User: A glutamate on one strand of the target, a Smr domain-containing protein, is ringed by hydroxyl groups from a nanobody's CDR2. How do edits around it and across the interface fare?

Target: MKIKTLDLHMVRHAYVDDKVREFLNFADLPVRIITGRSKQMREIVLAIINEYEYEFHFESAHNFGALIISDIKR

Starting nanobody: QVQLVESGGGLVQAGGSLRLSCAVSGRTFNVIQYGWFRQAPGKEREFVAGISAKSGRTYVADSAKGRFTISRDNAKNSVYLQMDSLKPEDTALYYCAAFVRVYDPSSGRYIVKEYWGQGTQVTVSS

Modelled complex:
């Protein structure tokens, strides 16, 4: 429960890119990003994660609406 | 950009084993992660296991840790899920998925798209 979390389910898709980049630029990994059930939201977030060359995995929550982001070097 | 076809499902006794296969075709070098997911009737689809295409790191859901193993054979363009010590609650439709880096000409950027197979049924009897 100590992982810093960005919750995007109330965020309009047009603002997601900036919010995710701001979050990643100032956060210590690992972090959690909650995308909700939206395939489009997941795809937007994953594109940014991949650009940062980070690893991701789904938190084992149902509906796979949360991502754990970590450094590829781990 | 990729196509995924699952196979290897079937009926198996509790305590038994199955190996699921996912044949992947298309632009496979752009895949960033493969995953296995499952959905039982009346439940939401859930994550089972994932494998990073770049690092080879694997991730397994808590419900499957110690029992399921995801692996990949690059020469055969295939992803596998070895399922051991199967339980009736593992009964579900199992999906292979790929998360793929795709160039989007409308934005001039790479994005990530999700691709899913049709699923293969696993039924575990007591």

Advisor: That glutamate is E55, with each chain numbered sequentially rather than by an antibody scheme. The site covers its strand, through F58, a helix bearing E43, L46, A47 and N50, and nearby loops. All structures and outcomes here are computed, not measured in the lab. Each mutant is compared with the working design, the best so far.

User: What does Q33R do in CDR1?

Advisor: It is predicted to impair binding severely. The binder's Q33 rests against the target's F56 and hydrogen-bonds to its backbone. With arginine, no reliable pose emerges, so I can only infer that a longer, charged side chain fits poorly along this strand. Q33 stays.

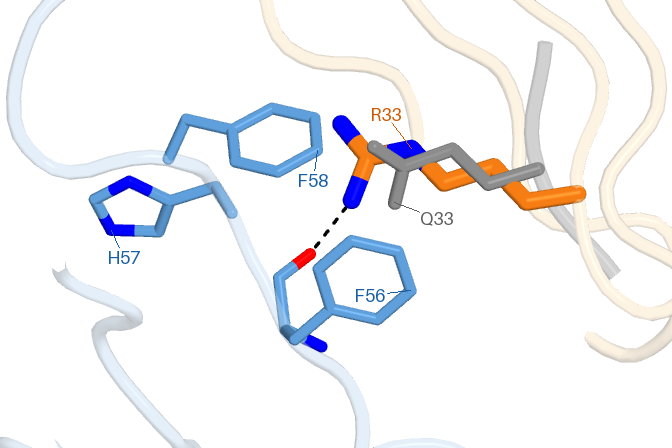
Q33R beside target F56, H57 and F58, with the old side chain gray, the new one orange and target residues blue. The close-ups each come from a single predicted structure, whose polar contacts are dashed; the text goes by what most predictions agree on, which may be fewer bonds.

User: And V112K, in CDR3?

Advisor: This mutant ranks far worse. The binder's V112 sits against L46 and A47, a nonpolar patch on the target's helix, while the lysine version cannot be placed with confidence. Burying a long, charged side chain there is probably costly, and valine is retained.

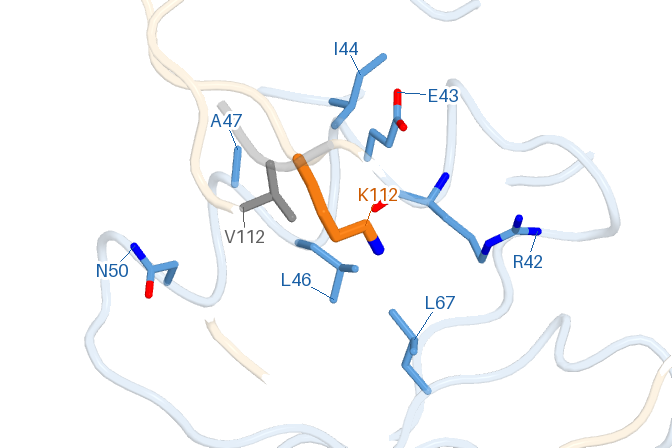
V112K laid onto the earlier design's pose, near target R42, E43, I44, L46, A47, N50 and L67.

User: What about I32V, which trims a CDR1 side chain?

Advisor: The predicted effect is positive. Isoleucine touches the target's N50 and F56, whereas valine touches only N50. In CDR3, meanwhile, the binder's I111 settles against target E43, and V112 forms a backbone-to-backbone hydrogen bond with it. The gain may come from that adjustment more than from valine's own contacts. I32V enters the working design.

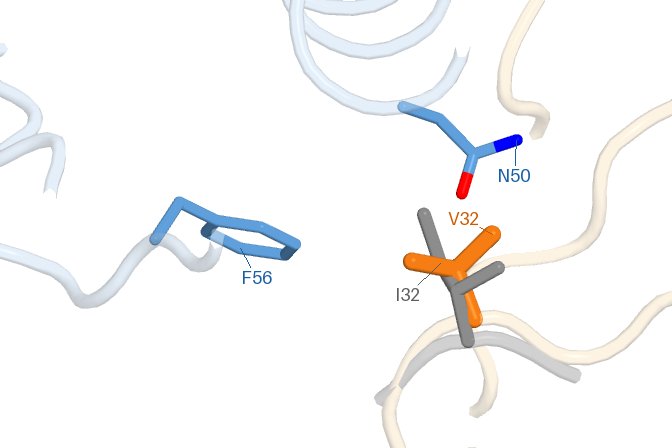
I32V with target N50 and F56.

User: How does K113T fare in CDR3?

Advisor: It is predicted to stabilize the complex. The binder's K113 forms a salt bridge with target E43 in the starting design, but hardly reaches it in the working design. Threonine both lies against E43 and hydrogen-bonds to it. A short hydroxyl side chain seems better placed here than a flexible, oppositely charged one. K113T is carried forward.

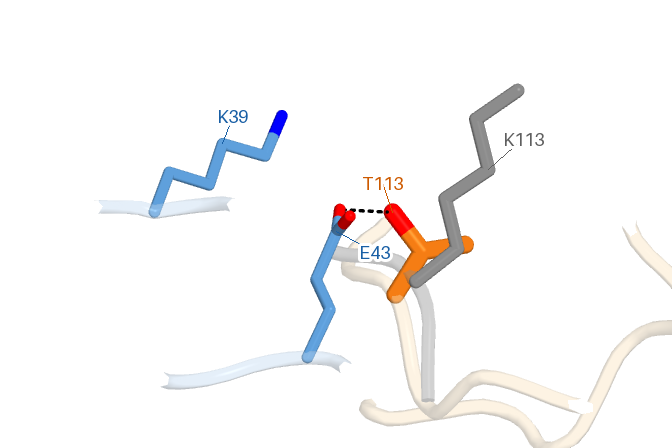
K113T with target K39 and E43.

User: What happens with S55D in CDR2?

Advisor: The mutant is predicted to bind much more weakly. The binder's S55 hydrogen-bonds to the target's E55 and touches I72. Aspartate gives up both and puts a negative charge beside the glutamate, so repulsion is the likely cause. The binder's K54 also slips off I72. Serine remains.

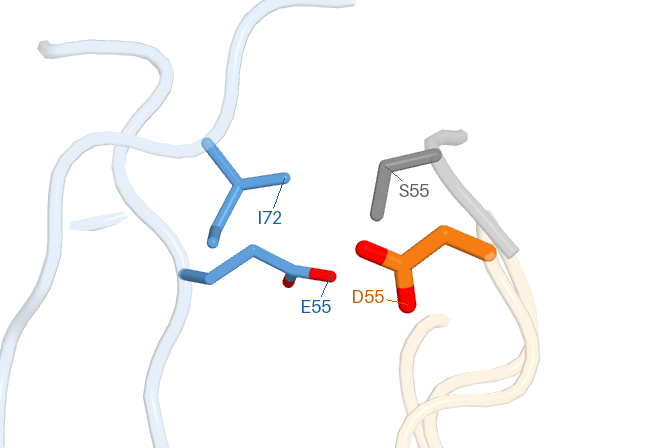
S55D with target E55 and I72.

User: Suppose CDR2 takes a positive charge, with Y59R?

Advisor: That ranks worse. The binder's Y59 hydrogen-bonds to target E55 and lies against H57. Arginine keeps the H57 contact and adds a hydrogen bond there, but does not engage E55, which pairs with the binder's R57 instead. These new polar contacts apparently cannot make up for the tyrosine, so the edit is dropped.

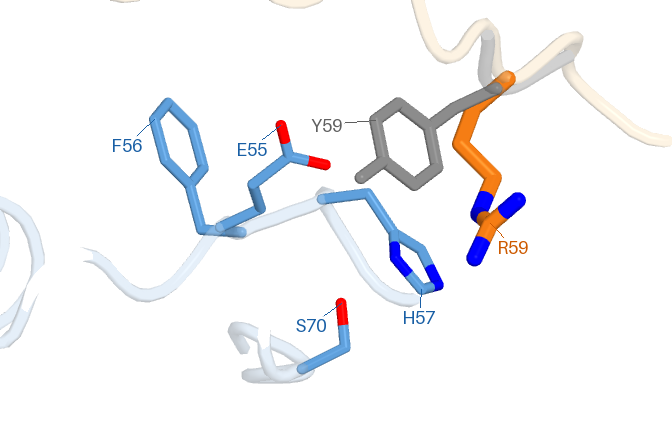
Y59R with target E55, F56, H57 and S70.

User: And Y59W at the same position?

Advisor: The predicted effect is about neutral. Tryptophan loses the hydrogen bond to target E55, but lies across both E55 and H57 and hydrogen-bonds to the histidine. The binder's K54 also gains a hydrogen bond to target N50. A broad aromatic ring seems an adequate substitute, though with no advantage the working design keeps Y59.

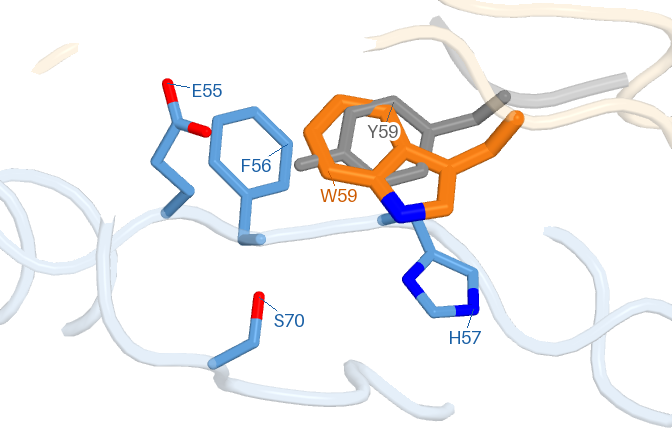
Y59W with target E55, F56, H57 and S70.

User: Back in CDR3, what does T113L do?

Advisor: It is predicted to destabilize the complex substantially. Leucine cannot make threonine's hydrogen bond to target E43 and only grazes that residue. The binder's I111 and V112 also lose their hold on E43, while its E114 gains a backbone hydrogen bond there but brings a like charge close. This suggests threonine helps seat the whole stretch, and it stays.

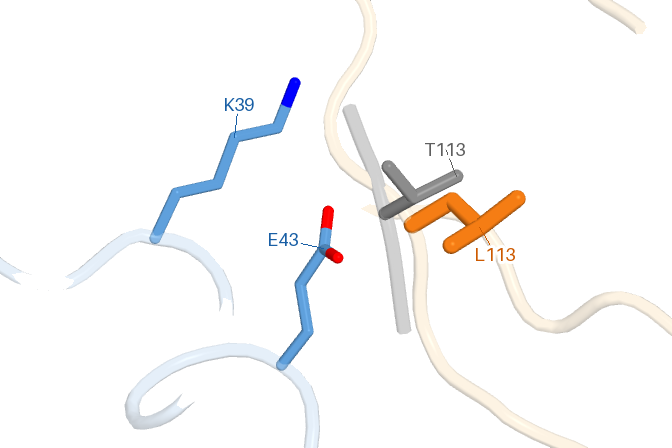
T113L with target K39 and E43.

User: How about S52K in CDR2?

Advisor: It ranks far worse. The binder's S52 hydrogen-bonds to target E55. Lysine forms a salt bridge with that glutamate and a hydrogen bond to the backbone of F56, but its neighbors suffer: the binder's S55 loses its bond to E55, K54 leaves target I72, and Q33 no longer rests on F56. The longer side chain probably crowds a spot sized for serine, which is kept.

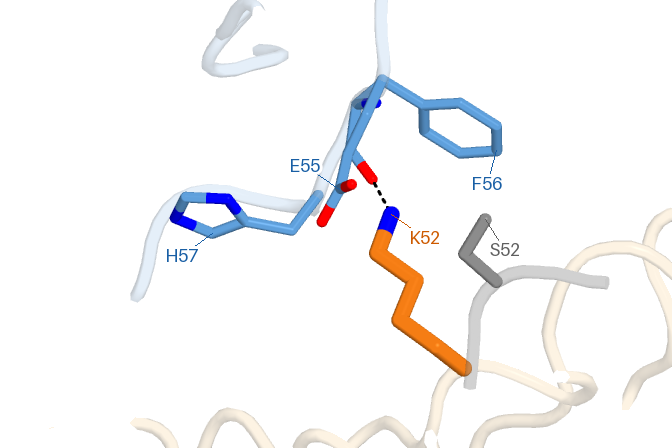
S52K with target E55, F56 and H57.

User: What is the result of R101Q in CDR3?

Advisor: It is predicted to improve binding. The binder's R101 only brushes the target's N50, whereas glutamine hydrogen-bonds to it. Two amides can pair well, since each both donates and accepts hydrogen bonds. That plausibly outweighs the binder's E114 coming near the like-charged target E43. R101Q joins the working design.

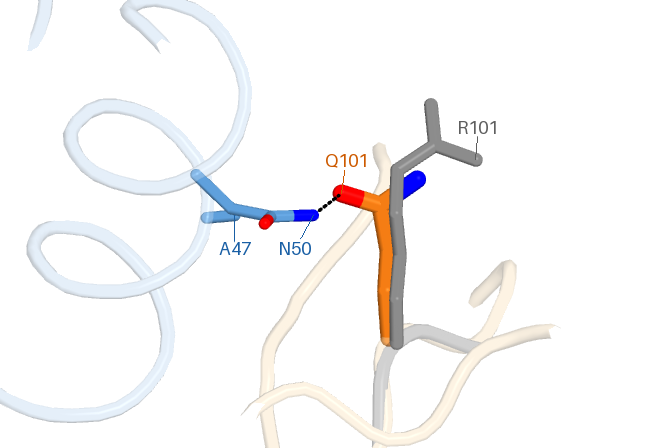
R101Q with target A47 and N50.

User: And F99G, also in CDR3?

Advisor: The predicted effect is negative. The binder's F99 nestles against the target's F56 and F58, while glycine makes no lasting contact. The binder's T113 also lets go of target E43. Removing the ring likely leaves a hydrophobic gap and loosens the loop, so F99 is retained.

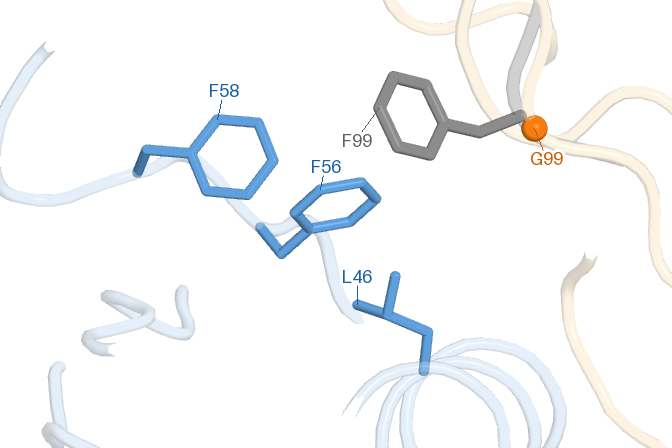
F99G with target L46, F56 and F58.

User: What if V32I restores the original CDR1 residue?

Advisor: It ranks about the same. In the current working design, valine touches both N50 and F56 on the target, and so does isoleucine. Valine's earlier advantage therefore seems to depend on the surrounding sequence. V32 stays.

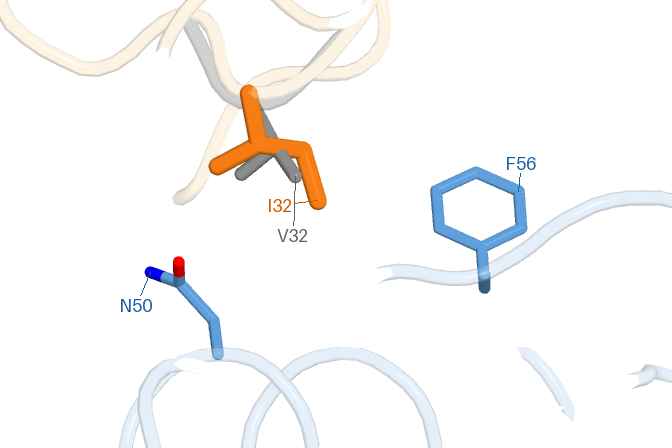
V32I with target N50 and F56.

User: How does Y59L compare in CDR2?

Advisor: It is predicted to impair binding greatly. Leucine still touches target H57 but loses tyrosine's hydrogen bond to E55. The binder's R57 picks up a salt bridge with E55, while its S55 and T113 no longer nestle against target I72 and E43, respectively. Taken with arginine and tryptophan, this suggests the position needs an aromatic ring spanning E55 and H57. Tyrosine remains.

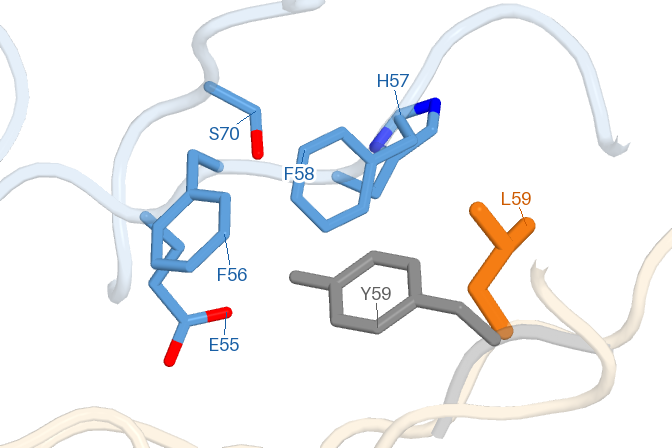
Y59L with target E55, F56, H57, F58 and S70.

User: What about T113Y in CDR3?

Advisor: This mutant is predicted to bind far more weakly. Tyrosine has a hydroxyl, like threonine, yet makes no hydrogen bond to target E43 and scarcely contacts it. The binder's I111 also comes off E43, and its R109 off target I44. The hydroxyl probably has to sit close to the backbone to be useful, so the edit is set aside.

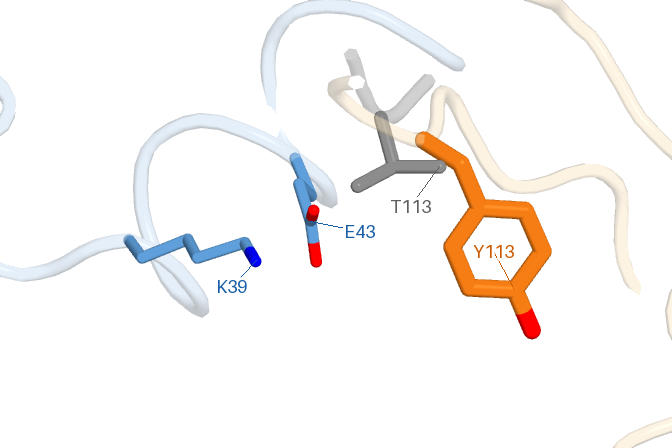
T113Y with target K39 and E43.

User: And T113L, now that Q101 is present?

Advisor: The predicted effect is again strongly negative. Leucine trades threonine's hydrogen bond for a glancing contact with target E43. The binder's framework E44 gains a salt bridge with target R37, but its E46 leaves target H62 and its V32 leaves N50. The missing short hydroxyl remains the likeliest explanation, and T113 is kept.

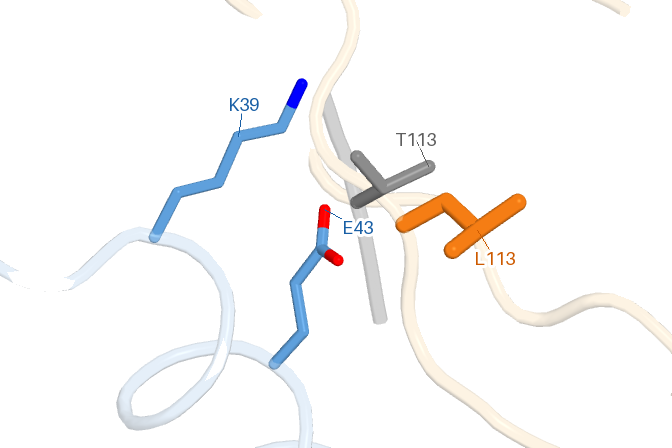
T113L in the Q101 background, with target K39 and E43.

User: What does S52K do in this background?

Advisor: It is predicted to destabilize the complex markedly, as before. This time lysine merely leans on target E55, with neither serine's hydrogen bond nor a salt bridge. The binder's R57 pairs with E55, and its framework E46 and F47 lose touch with target H62 and A61. Lysine fares badly with or without its own salt bridge, which points to size as the problem. S52 stays.

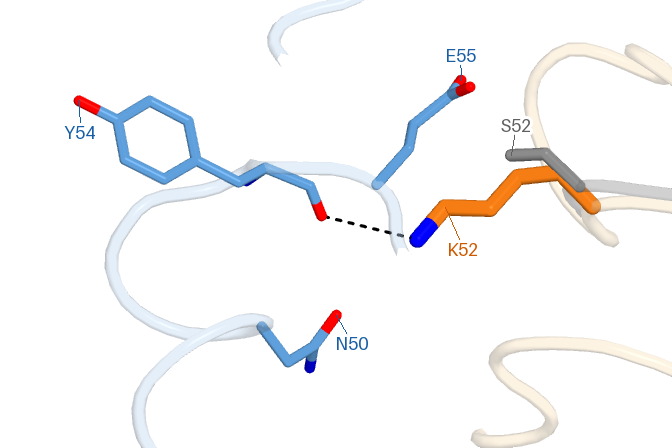
S52K with target N50, Y54 and E55.

User: How does V112H fare in CDR3?

Advisor: It ranks far worse. Histidine touches the target's E43 and L46, but loses valine's contact with A47 and its backbone hydrogen bond to E43. The binder's Q101 gains a hydrogen bond to the backbone of L46, while its V32 leaves target N50. As with lysine, a larger, polar side chain seems ill suited to this nonpolar patch, so valine remains.

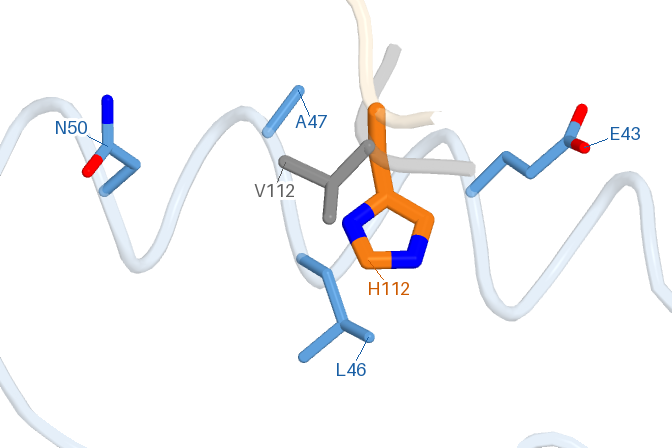
V112H with target E43, L46, A47 and N50.

User: Which design is best overall?

Advisor: The one carrying I32V/R101Q/K113T. It ranks far better than the starting nanobody, and its interface is predicted with confidence.

Final nanobody: QVQLVESGGGLVQAGGSLRLSCAVSGRTFNVVQYGWFRQAPGKEREFVAGISAKSGRTYVADSAKGRFTISRDNAKNSVYLQMDSLKPEDTALYYCAAFVQVYDPSSGRYIVTEYWGQGTQVTVSS

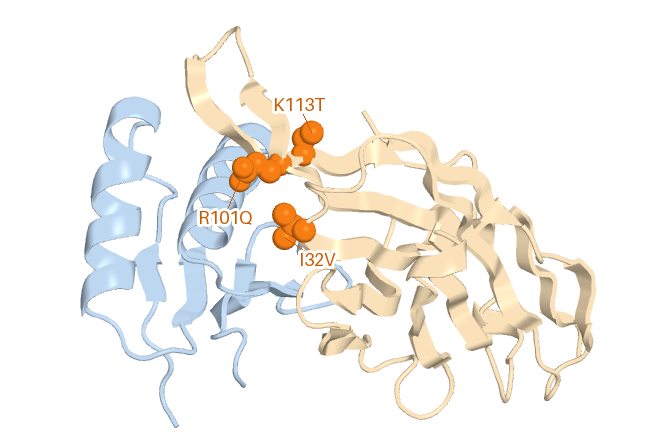
The final complex, with the target pale blue, the binder pale orange and the side chains that differ from the start as orange spheres.

User: So what does this target want from a binder?

Advisor: Around the target's E55, the predictions favor small hydroxyl side chains at binder positions 52 and 55, and an aromatic ring at 59, either tyrosine or tryptophan, that also covers H57. Farther along the strand, they favor glutamine at 33 to meet the backbone of F56, and phenylalanine at 99 against F56 and F58. The framework's F37 and F47 also rest on F58, though no edit tests them.

On the target's helix, they favor a compact hydrophobic residue at binder position 112 against L46 and A47, threonine at 113 for E43, and glutamine at 101 for N50. Valine or isoleucine serves at 32. The binder's R109 forms a salt bridge with target D17, and its E114 with K39 and R42, but these too are untested.

The predictions argue against a negative charge at 55, long charged residues at 33 and 52, larger polar ones at 112, bulk at 113, and losing the ring at 59 or 99. Opposite charge alone does not appear to be enough near the target's E43 and E55, where a neutral hydrogen-bond donor of the right length is modelled to do better.